# Substitutions in a minibinder against an abasic site processing protein

The target is an abasic site processing protein from Actinomycetota, possibly a single domain of it.

Target sequence: MCGRYYVDIKKDDLSFVSNVNEFEYDQNFNIAPQSVAPCIIDNNLVVANWGYFPDWLKQQSNPRPLFNTRYESLIEKKTFTSAFKNSRCLIPISGWYEWKEEEGIKQPYFFHSNNSTTLFAAGLYWNRSSGDVESSIITREAVSGLQEVHNRSPLLLNQEKRELWISDASSDDIYTEILDYSYTDIEFYKVDRAVNNPKNNNDSLIKKYEEVPF

Starting binder sequence: MTEKEFEEFLRKLFLAMRKAFEEALAKVPEEKKKELREDYQEFTDAMDVQLNEMFNNGLLFNQ

In silico complex, binder last:
Amino acid sequence: MCGRYYVDIKKDDLSFVSNVNEFEYDQNFNIAPQSVAPCIIDNNLVVANWGYFPDWLKQQSNPRPLFNTRYESLIEKKTFTSAFKNSRCLIPISGWYEWKEEEGIKQPYFFHSNNSTTLFAAGLYWNRSSGDVESSIITREAVSGLQEVHNRSPLLLNQEKRELWISDASSDDIYTEILDYSYTDIEFYKVDRAVNNPKNNNDSLIKKYEEVPF
Amino acid sequence: MTEKEFEEFLRKLFLAMRKAFEEALAKVPEEKKKELREDYQEFTDAMDVQLNEMFNNGLLFNQ
Repeated sequence: MCGRYYVDIKKDDLSFVSNVNEFEYDQNFNIAPQSVAPCIIDNNLVVANWGYFPDWLKQQSNPRPLFNTRYESLIEKKTFTSAFKNSRCLIPISGWYEWKEEEGIKQPYFFHSNNSTTLFAAGLYWNRSSGDVESSIITREAVSGLQEVHNRSPLLLNQEKRELWISDASSDDIYTEILDYSYTDIEFYKVDRAVNNPKNNNDSLIKKYEEVPF
Repeated sequence: MTEKEFEEFLRKLFLAMRKAFEEALAKVPEEKKKELREDYQEFTDAMDVQLNEMFNNGLLFNQ
């Protein structure tokens, strides 16, 4: 589902961001849909509401914002095609959570890179008339062993693919170039189910969980 | 309901659901199974999130 993540803005990782020294966002170990989170638009950090929530969607029974979209079908979804052409962004992520069903328990795992303290997920954004920015995180099929935990992952971009993603290249060329690409430098481990409660926000959430009962 | 009791409720629920799903999946052509497994995982992930939210907000088994 790619519906929960950790962010800690590390200025050294964001030297390409024009306002990195003026941007303030407290480290958050448990970012959930509909919360505000950092987003990079036109080489500037902003806070965005995680979840695209257009008026037509608000009119439905029990509506929920669109906080993810699948890359594989992105160009086929009218809801997202305009943003894919005109409003691509980067979502800085220090790590994220996925749940695996293990013997009837949805066990959370934390995903991160040992070689990169900041990861960059492909995203889309919308400017609302209120002045608010809304975002959606693009997902892809999990590969390189991540599928052991969950079938989806964020669409993570290395430096070359980030430069392409935010470039003036045609959206068709971008789509094709990234469709067969994958980011492989990810490790994961079990964490405590305390992360299941979105009100929890502390560093114990990313500590490795040991199953030895006391 | 205690946290331990809620966890055991979830365990029993997801075990029963997994059993029923796998029995149904055995009757499906192999080439359709990947998409169905993905749909099942997404459905059960959403269910788990909602049930935990309800429990933590006192809306489930609080009476």

All structures and binding effects described here come from computed models of the complex, not from measurements.

## The middle of binder helix 2

The first variant carries p.Glu42Tyr in helix 2 of the starting binder, which has no reliable placement on the target and thus no assignable contacts. The substitution is predicted to be harmful. The variant cannot be placed confidently either, so contacts offer no explanation, and the starting design remains the incumbent, the best design so far.

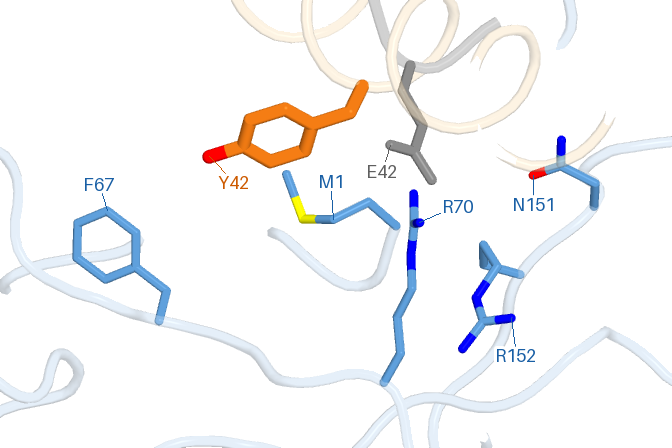
Binder p.Glu42Tyr with target Met1, Phe67, Arg70, Asn151 and Arg152, showing the old side chain in gray, the new one in orange and target residues in blue. The close-ups each come from a single predicted structure, whose polar contacts are dashed; a bond that most other predictions lack is treated as absent in the text.

In the same helix, p.Val49Phe replaces a small branched side chain, also without assignable contacts. Computed binding goes up, and this variant becomes the incumbent. The binder now has a defined position, with Phe49 resting against target Arg4, Ala32 and Pro33. The ring probably provides an anchor by reaching surface that valine cannot.

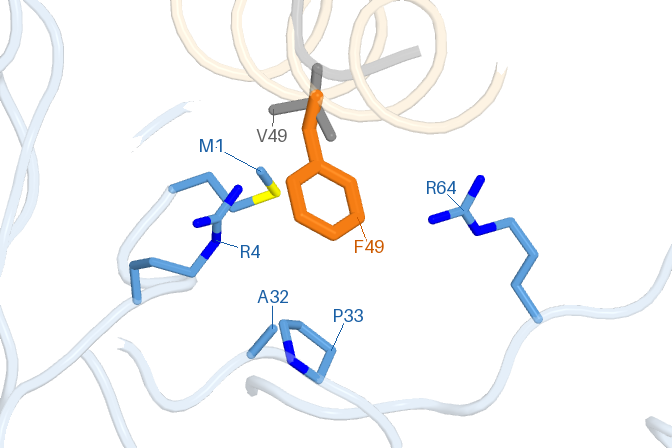
Binder p.Val49Phe with target Met1, Arg4, Ala32, Pro33 and Arg64.

With Phe49 in place, p.Thr44Ser removes a methyl group from a binder residue that hydrogen-bonds to target Lys106. The predicted effect is strongly negative, and the binding mode becomes uncertain. Serine retains a hydroxyl, so the methyl may matter for orienting that group or for local packing.

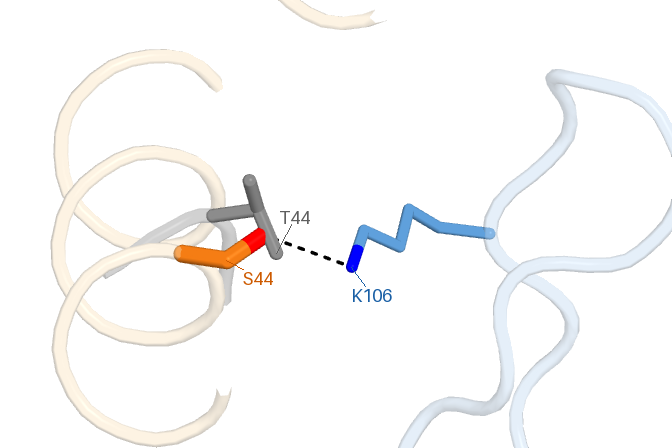
Binder p.Thr44Ser with target Lys106.

## Binder helix 1 and the far end of helix 2

Binder Arg18, in helix 1, forms a salt bridge with target Glu101, and p.Arg18Glu reverses its charge. This variant underperforms badly in silico and has no dependable placement. Exchanging an attractive pair for two facing carboxylates is the likely cause.

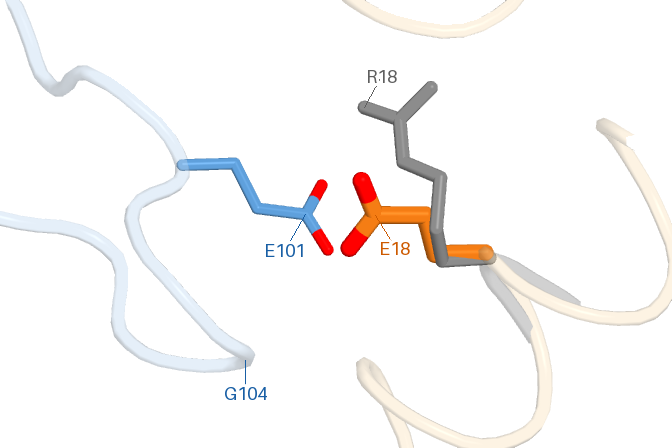
Binder p.Arg18Glu with target Glu101 and Gly104.

Toward the end of helix 2, p.Asn56Phe replaces a polar binder residue that lies against target Asn197. It is predicted to improve binding greatly, giving a new incumbent with both Phe49 and Phe56. The new residue contacts target Asn196, Asn197 and Pro198, and its backbone hydrogen-bonds to Lys199. Aromatic rings pack well against proline and flat amide groups, which may explain the fit to this largely polar stretch.

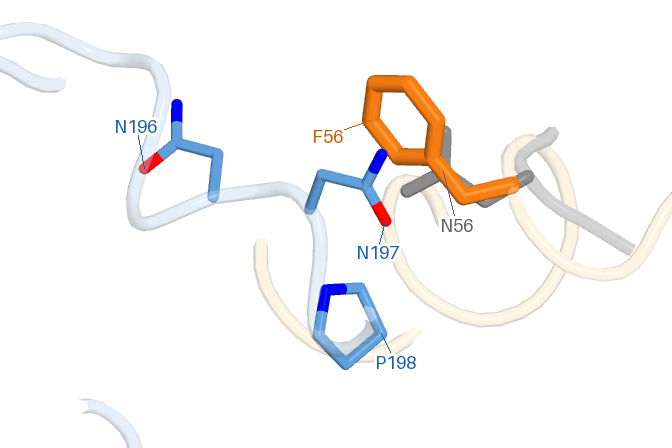
Binder p.Asn56Phe with target Asn196, Asn197 and Pro198.

Near the start of helix 1, p.Glu7Arg alters a binder residue that both packs against target Arg193 and forms a salt bridge with it. Computed binding goes down sharply, and the model no longer places the binder with confidence. Repulsion between the two arginines probably compounds the loss of the ion pair.

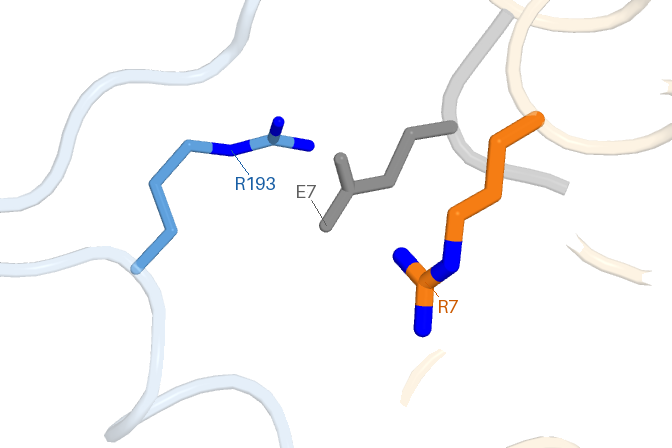
Binder p.Glu7Arg, overlaid on the incumbent's pose, with target Arg193.

The substitution p.Phe56Leu puts an aliphatic group in place of the binder ring that lies along target Asn196 to Pro198. It is predicted to be very harmful. Leu56 reaches only Asn197 and lacks the backbone bond to Lys199.

Elsewhere, binder Glu7 and Glu53 lose their salt bridges to target Arg193 and Arg64. Binder Glu38 and Asp39 gain bridges to target Arg152 and Arg70, and binder Lys34 packs against target Glu141, but these do not compensate. Hydrophobicity alone seems insufficient at position 56, where a broad, flat side chain may hold the whole binder in register.

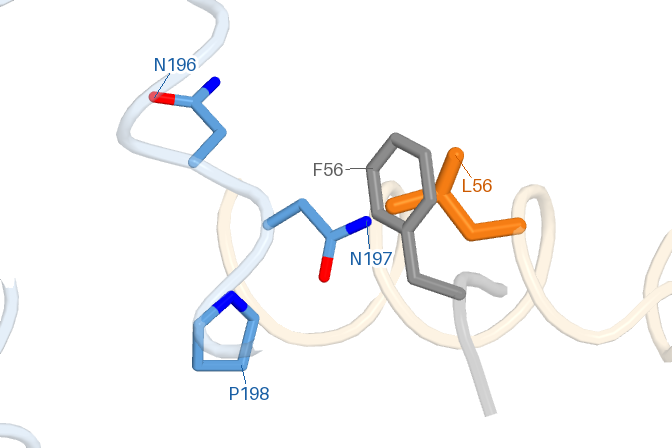
Binder p.Phe56Leu with target Asn196, Asn197 and Pro198.

## The target's Asn151 region and contacts along both binder helices

Binder Glu38, in helix 2, touches target Asn151 and sits near the like-charged Glu141. With p.Glu38Arg, the predicted effect is negative. Arg38 keeps the Asn151 contact and does form a salt bridge with Glu141, but binder Lys34 loses its own bridge to that residue. Binder Gln41 also trades a hydrogen bond to Asn151 for one to the backbone of target Val149. The arginine appears to displace existing interactions more than it adds to them.

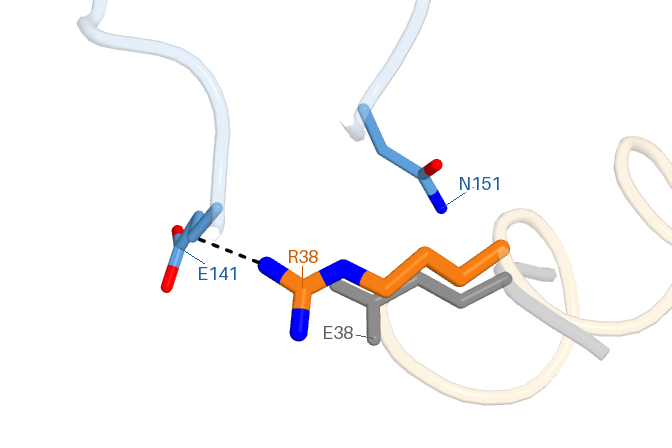
Binder p.Glu38Arg with target Glu141 and Asn151.

Another variant combines p.Glu7Arg, p.Arg11Phe, p.Leu15Ala and p.Glu38Asp. In the incumbent, Glu7 pairs with target Arg193, Arg11 lies on Gly104 and Ile105, Leu15 covers Glu103 and Gly104, and Glu38 touches Asn151. Together the substitutions are predicted to impair binding severely, and no reliable arrangement emerges. Since p.Glu7Arg does this by itself, the result says little about the other three.

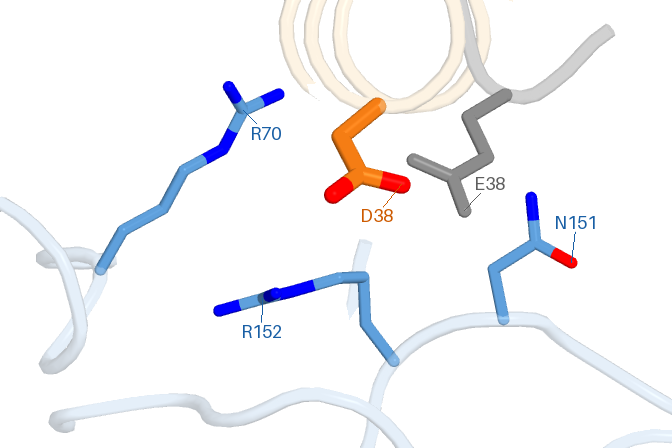
Binder p.Glu38Asp, one of the combined substitutions, with target Arg70, Asn151 and Arg152.

The substitution p.Gln41Asn shortens a helix 2 residue that packs against target His150 and hydrogen-bonds to both the backbone and side chain of Asn151. The variant underperforms in silico. Asn41 only grazes target Lys106, while the bridge from binder Lys34 to target Glu141 and the packing of binder Asp45 on target Met1 both disappear. With one methylene fewer, the amide probably cannot reach its partners.

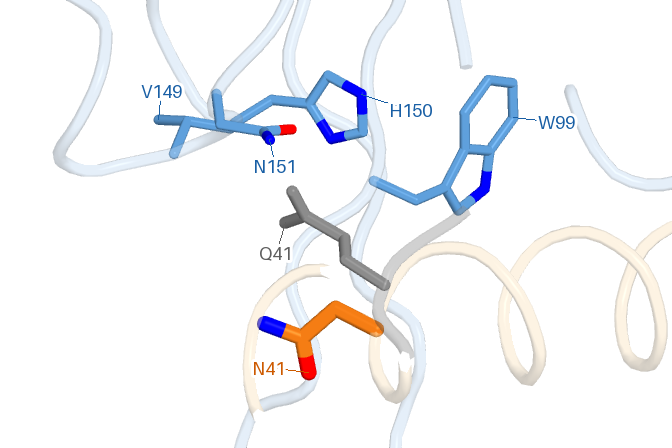
Binder p.Gln41Asn with target Trp99, Val149, His150 and Asn151.

Both helices change with p.Arg11Thr, p.Arg18Ala, p.Ala46Val and p.Glu53Pro. The original Arg11 contacts target Gly104 and Ile105, Ala46 touches Met1, and Arg18 and Glu53 form salt bridges with Glu101 and Arg64, respectively. Computed binding goes down steeply, leaving the binder's position unresolved. Lost ion pairs and a helix-disrupting proline are plausible causes, but no single substitution can be blamed.

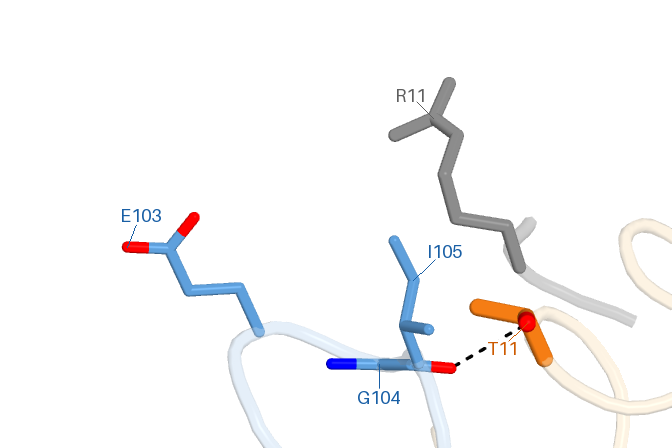
Binder p.Arg11Thr, one of the combined substitutions, with target Glu103, Gly104 and Ile105.

## Aromatic and charged positions across the interface

The substitution p.Phe56Tyr adds a hydroxyl to the binder ring beside target Asn196, Asn197 and Pro198. It is predicted to be harmless, with no clear gain, so the incumbent keeps phenylalanine. Tyr56 preserves the same packing and the backbone bond to Lys199. Set against asparagine and leucine, this points to the ring as the feature that matters.

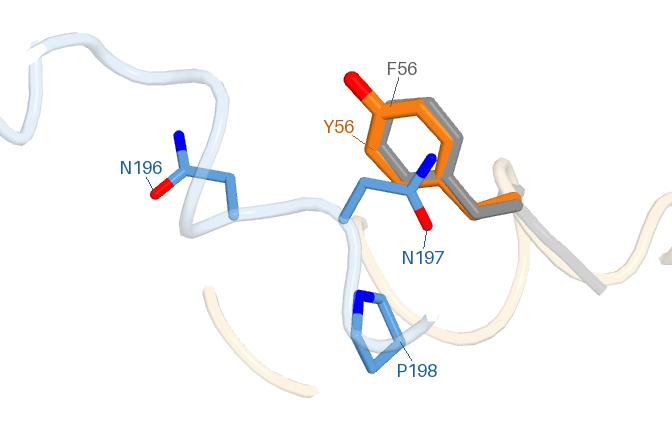
Binder p.Phe56Tyr with target Asn196, Asn197 and Pro198.

Binder Phe49 packs against target Met1 and Arg4 in the incumbent, and p.Phe49Ile makes it branched and aliphatic. The predicted effect is strongly negative. As with the original valine, the binder cannot be confidently positioned, suggesting that this site needs the reach or flat face of a ring.

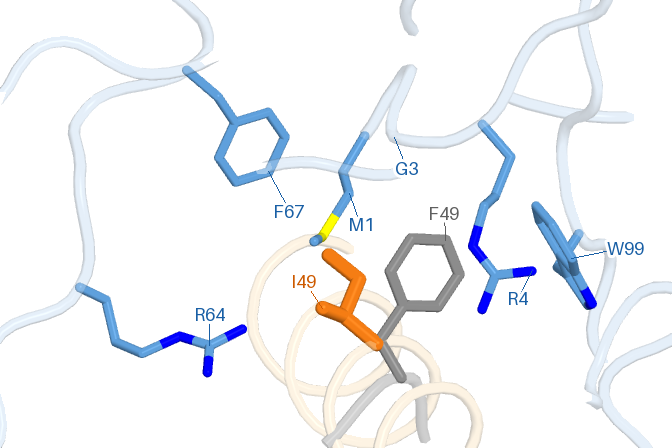
Binder p.Phe49Ile, overlaid on the incumbent's pose, with target Met1, Gly3, Arg4, Arg64, Phe67 and Trp99.

In helix 1, p.Glu7Leu removes the charge from the binder residue paired with target Arg193. This is predicted to impair binding, though less than arginine does here. Leu7 still packs against Arg193 but cannot form a salt bridge, and the bridge from binder Glu53 to target Arg64 is lost too. The order of glutamate, then leucine, then arginine fits a preference for negative charge.

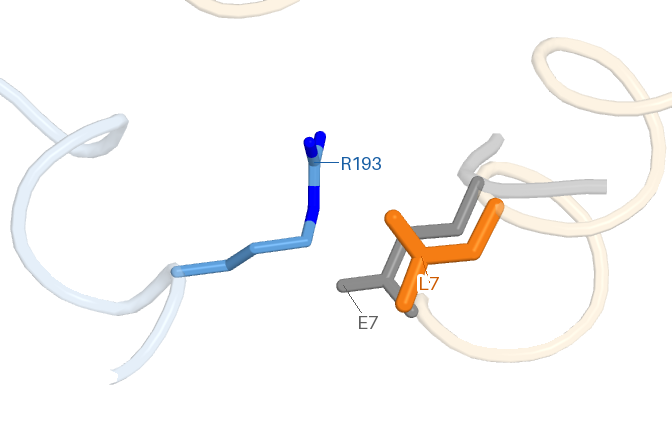
Binder p.Glu7Leu with target Arg193.

The substitution p.Glu53Arg reverses the charge of the helix 2 residue that forms a salt bridge with target Arg64. Computed binding is essentially unchanged, and the incumbent stays. Arg53 sits near the like-charged Arg64, and binder Phe49 loses contact with target Arg4. These contacts do not explain the tolerance, but the original bridge appears dispensable.

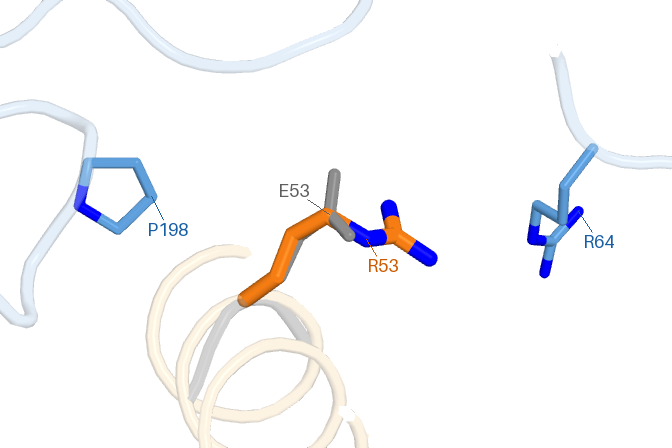
Binder p.Glu53Arg with target Arg64 and Pro198.

Binder Arg11 lies across target Gly104 and Ile105, and p.Arg11Met offers a long but uncharged replacement. The variant underperforms by a wide margin in silico, with no trustworthy placement. Arg11 has no salt bridge to lose, so the reason is unclear, although its positive charge may suit a target stretch containing Glu101 and Glu103.

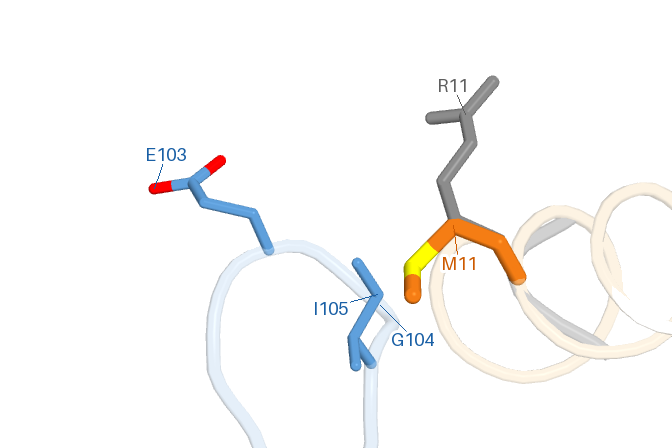
Binder p.Arg11Met, overlaid on the incumbent's pose, with target Glu103, Gly104 and Ile105.

With p.Arg18Gln, a neutral amide replaces the binder's salt-bridge partner for target Glu101. The substitution is predicted to be very harmful. Gln18 makes only marginal contact with Glu101. Because neutralizing and reversing the charge are both costly, the long, positive side chain itself appears to be needed.

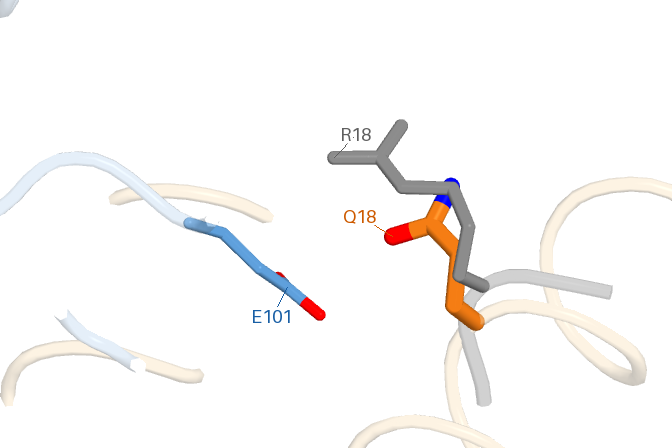
Binder p.Arg18Gln with target Glu101.

Helix 2 next receives p.Gln41Glu, p.Asp48His, p.Glu53Asp and p.Asn57Gln together. Beforehand, Gln41 engages target His150 and Asn151, Asp48 packs on Lys106, Glu53 pairs with Arg64, and Asn57 just brushes Lys199. The combination is predicted to be helpful and becomes the incumbent.

Glu41 has the reach of glutamine and keeps its hydrogen bonds, now also packing against Asn151. His48 stays on Lys106, Asp53 forms a salt bridge with target Arg4 instead of Arg64, and Gln57 has no consistent contact. Binder Asp39 gains a bridge to target Arg70, while binder Asp45 stops packing on target Met1. The new ion pairs may contribute, but the gain cannot be assigned to any one substitution.

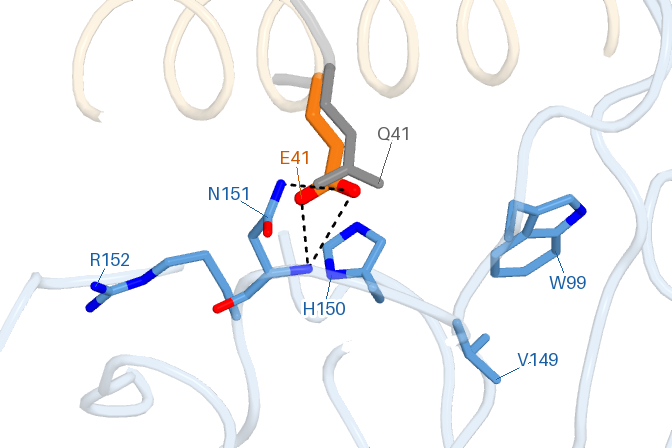
Binder p.Gln41Glu, one of the combined substitutions, with target Trp99, Val149, His150, Asn151 and Arg152.

## The resulting interface and the target's preferences

The best design overall carries p.Gln41Glu, p.Asp48His, p.Val49Phe, p.Glu53Asp, p.Asn56Phe and p.Asn57Gln. It far outperforms the starting binder in silico, and its interface is modelled with confidence.

Final binder sequence: MTEKEFEEFLRKLFLAMRKAFEEALAKVPEEKKKELREDYEEFTDAMHFQLNDMFFQGLLFNQ

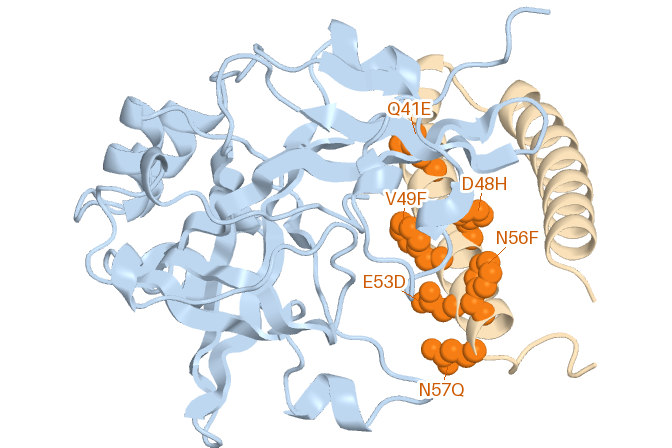
The whole final complex, with the target in pale blue, the binder in pale orange and side chains that differ from the start as orange spheres.

The predictions favor two aromatic anchors on binder helix 2. One is phenylalanine at 49, which in the final model contacts target Met1, Gly3, Arg4 and Trp99. The other is phenylalanine or tyrosine at 56, against target Asn197 and Pro198. In the same helix, they favor threonine at 44 for target Lys106, and a side chain of glutamine or glutamate length at 41 for target His150 and Asn151. Binder Asp39, Glu42 and Asp45 add salt bridges to target Arg70 and Lys106, though their individual worth is not established, and position 53 tolerates either charge.

On helix 1, the predictions favor glutamate at 7 facing target Arg193, arginine at 11 over target Gly104 and Ile105, and arginine at 18 facing target Glu101. They argue against removing these charges, putting aliphatic residues at the anchors, trimming positions 41 or 44, or introducing arginine at 38 to pair with a target glutamate that binder Lys34 already engages.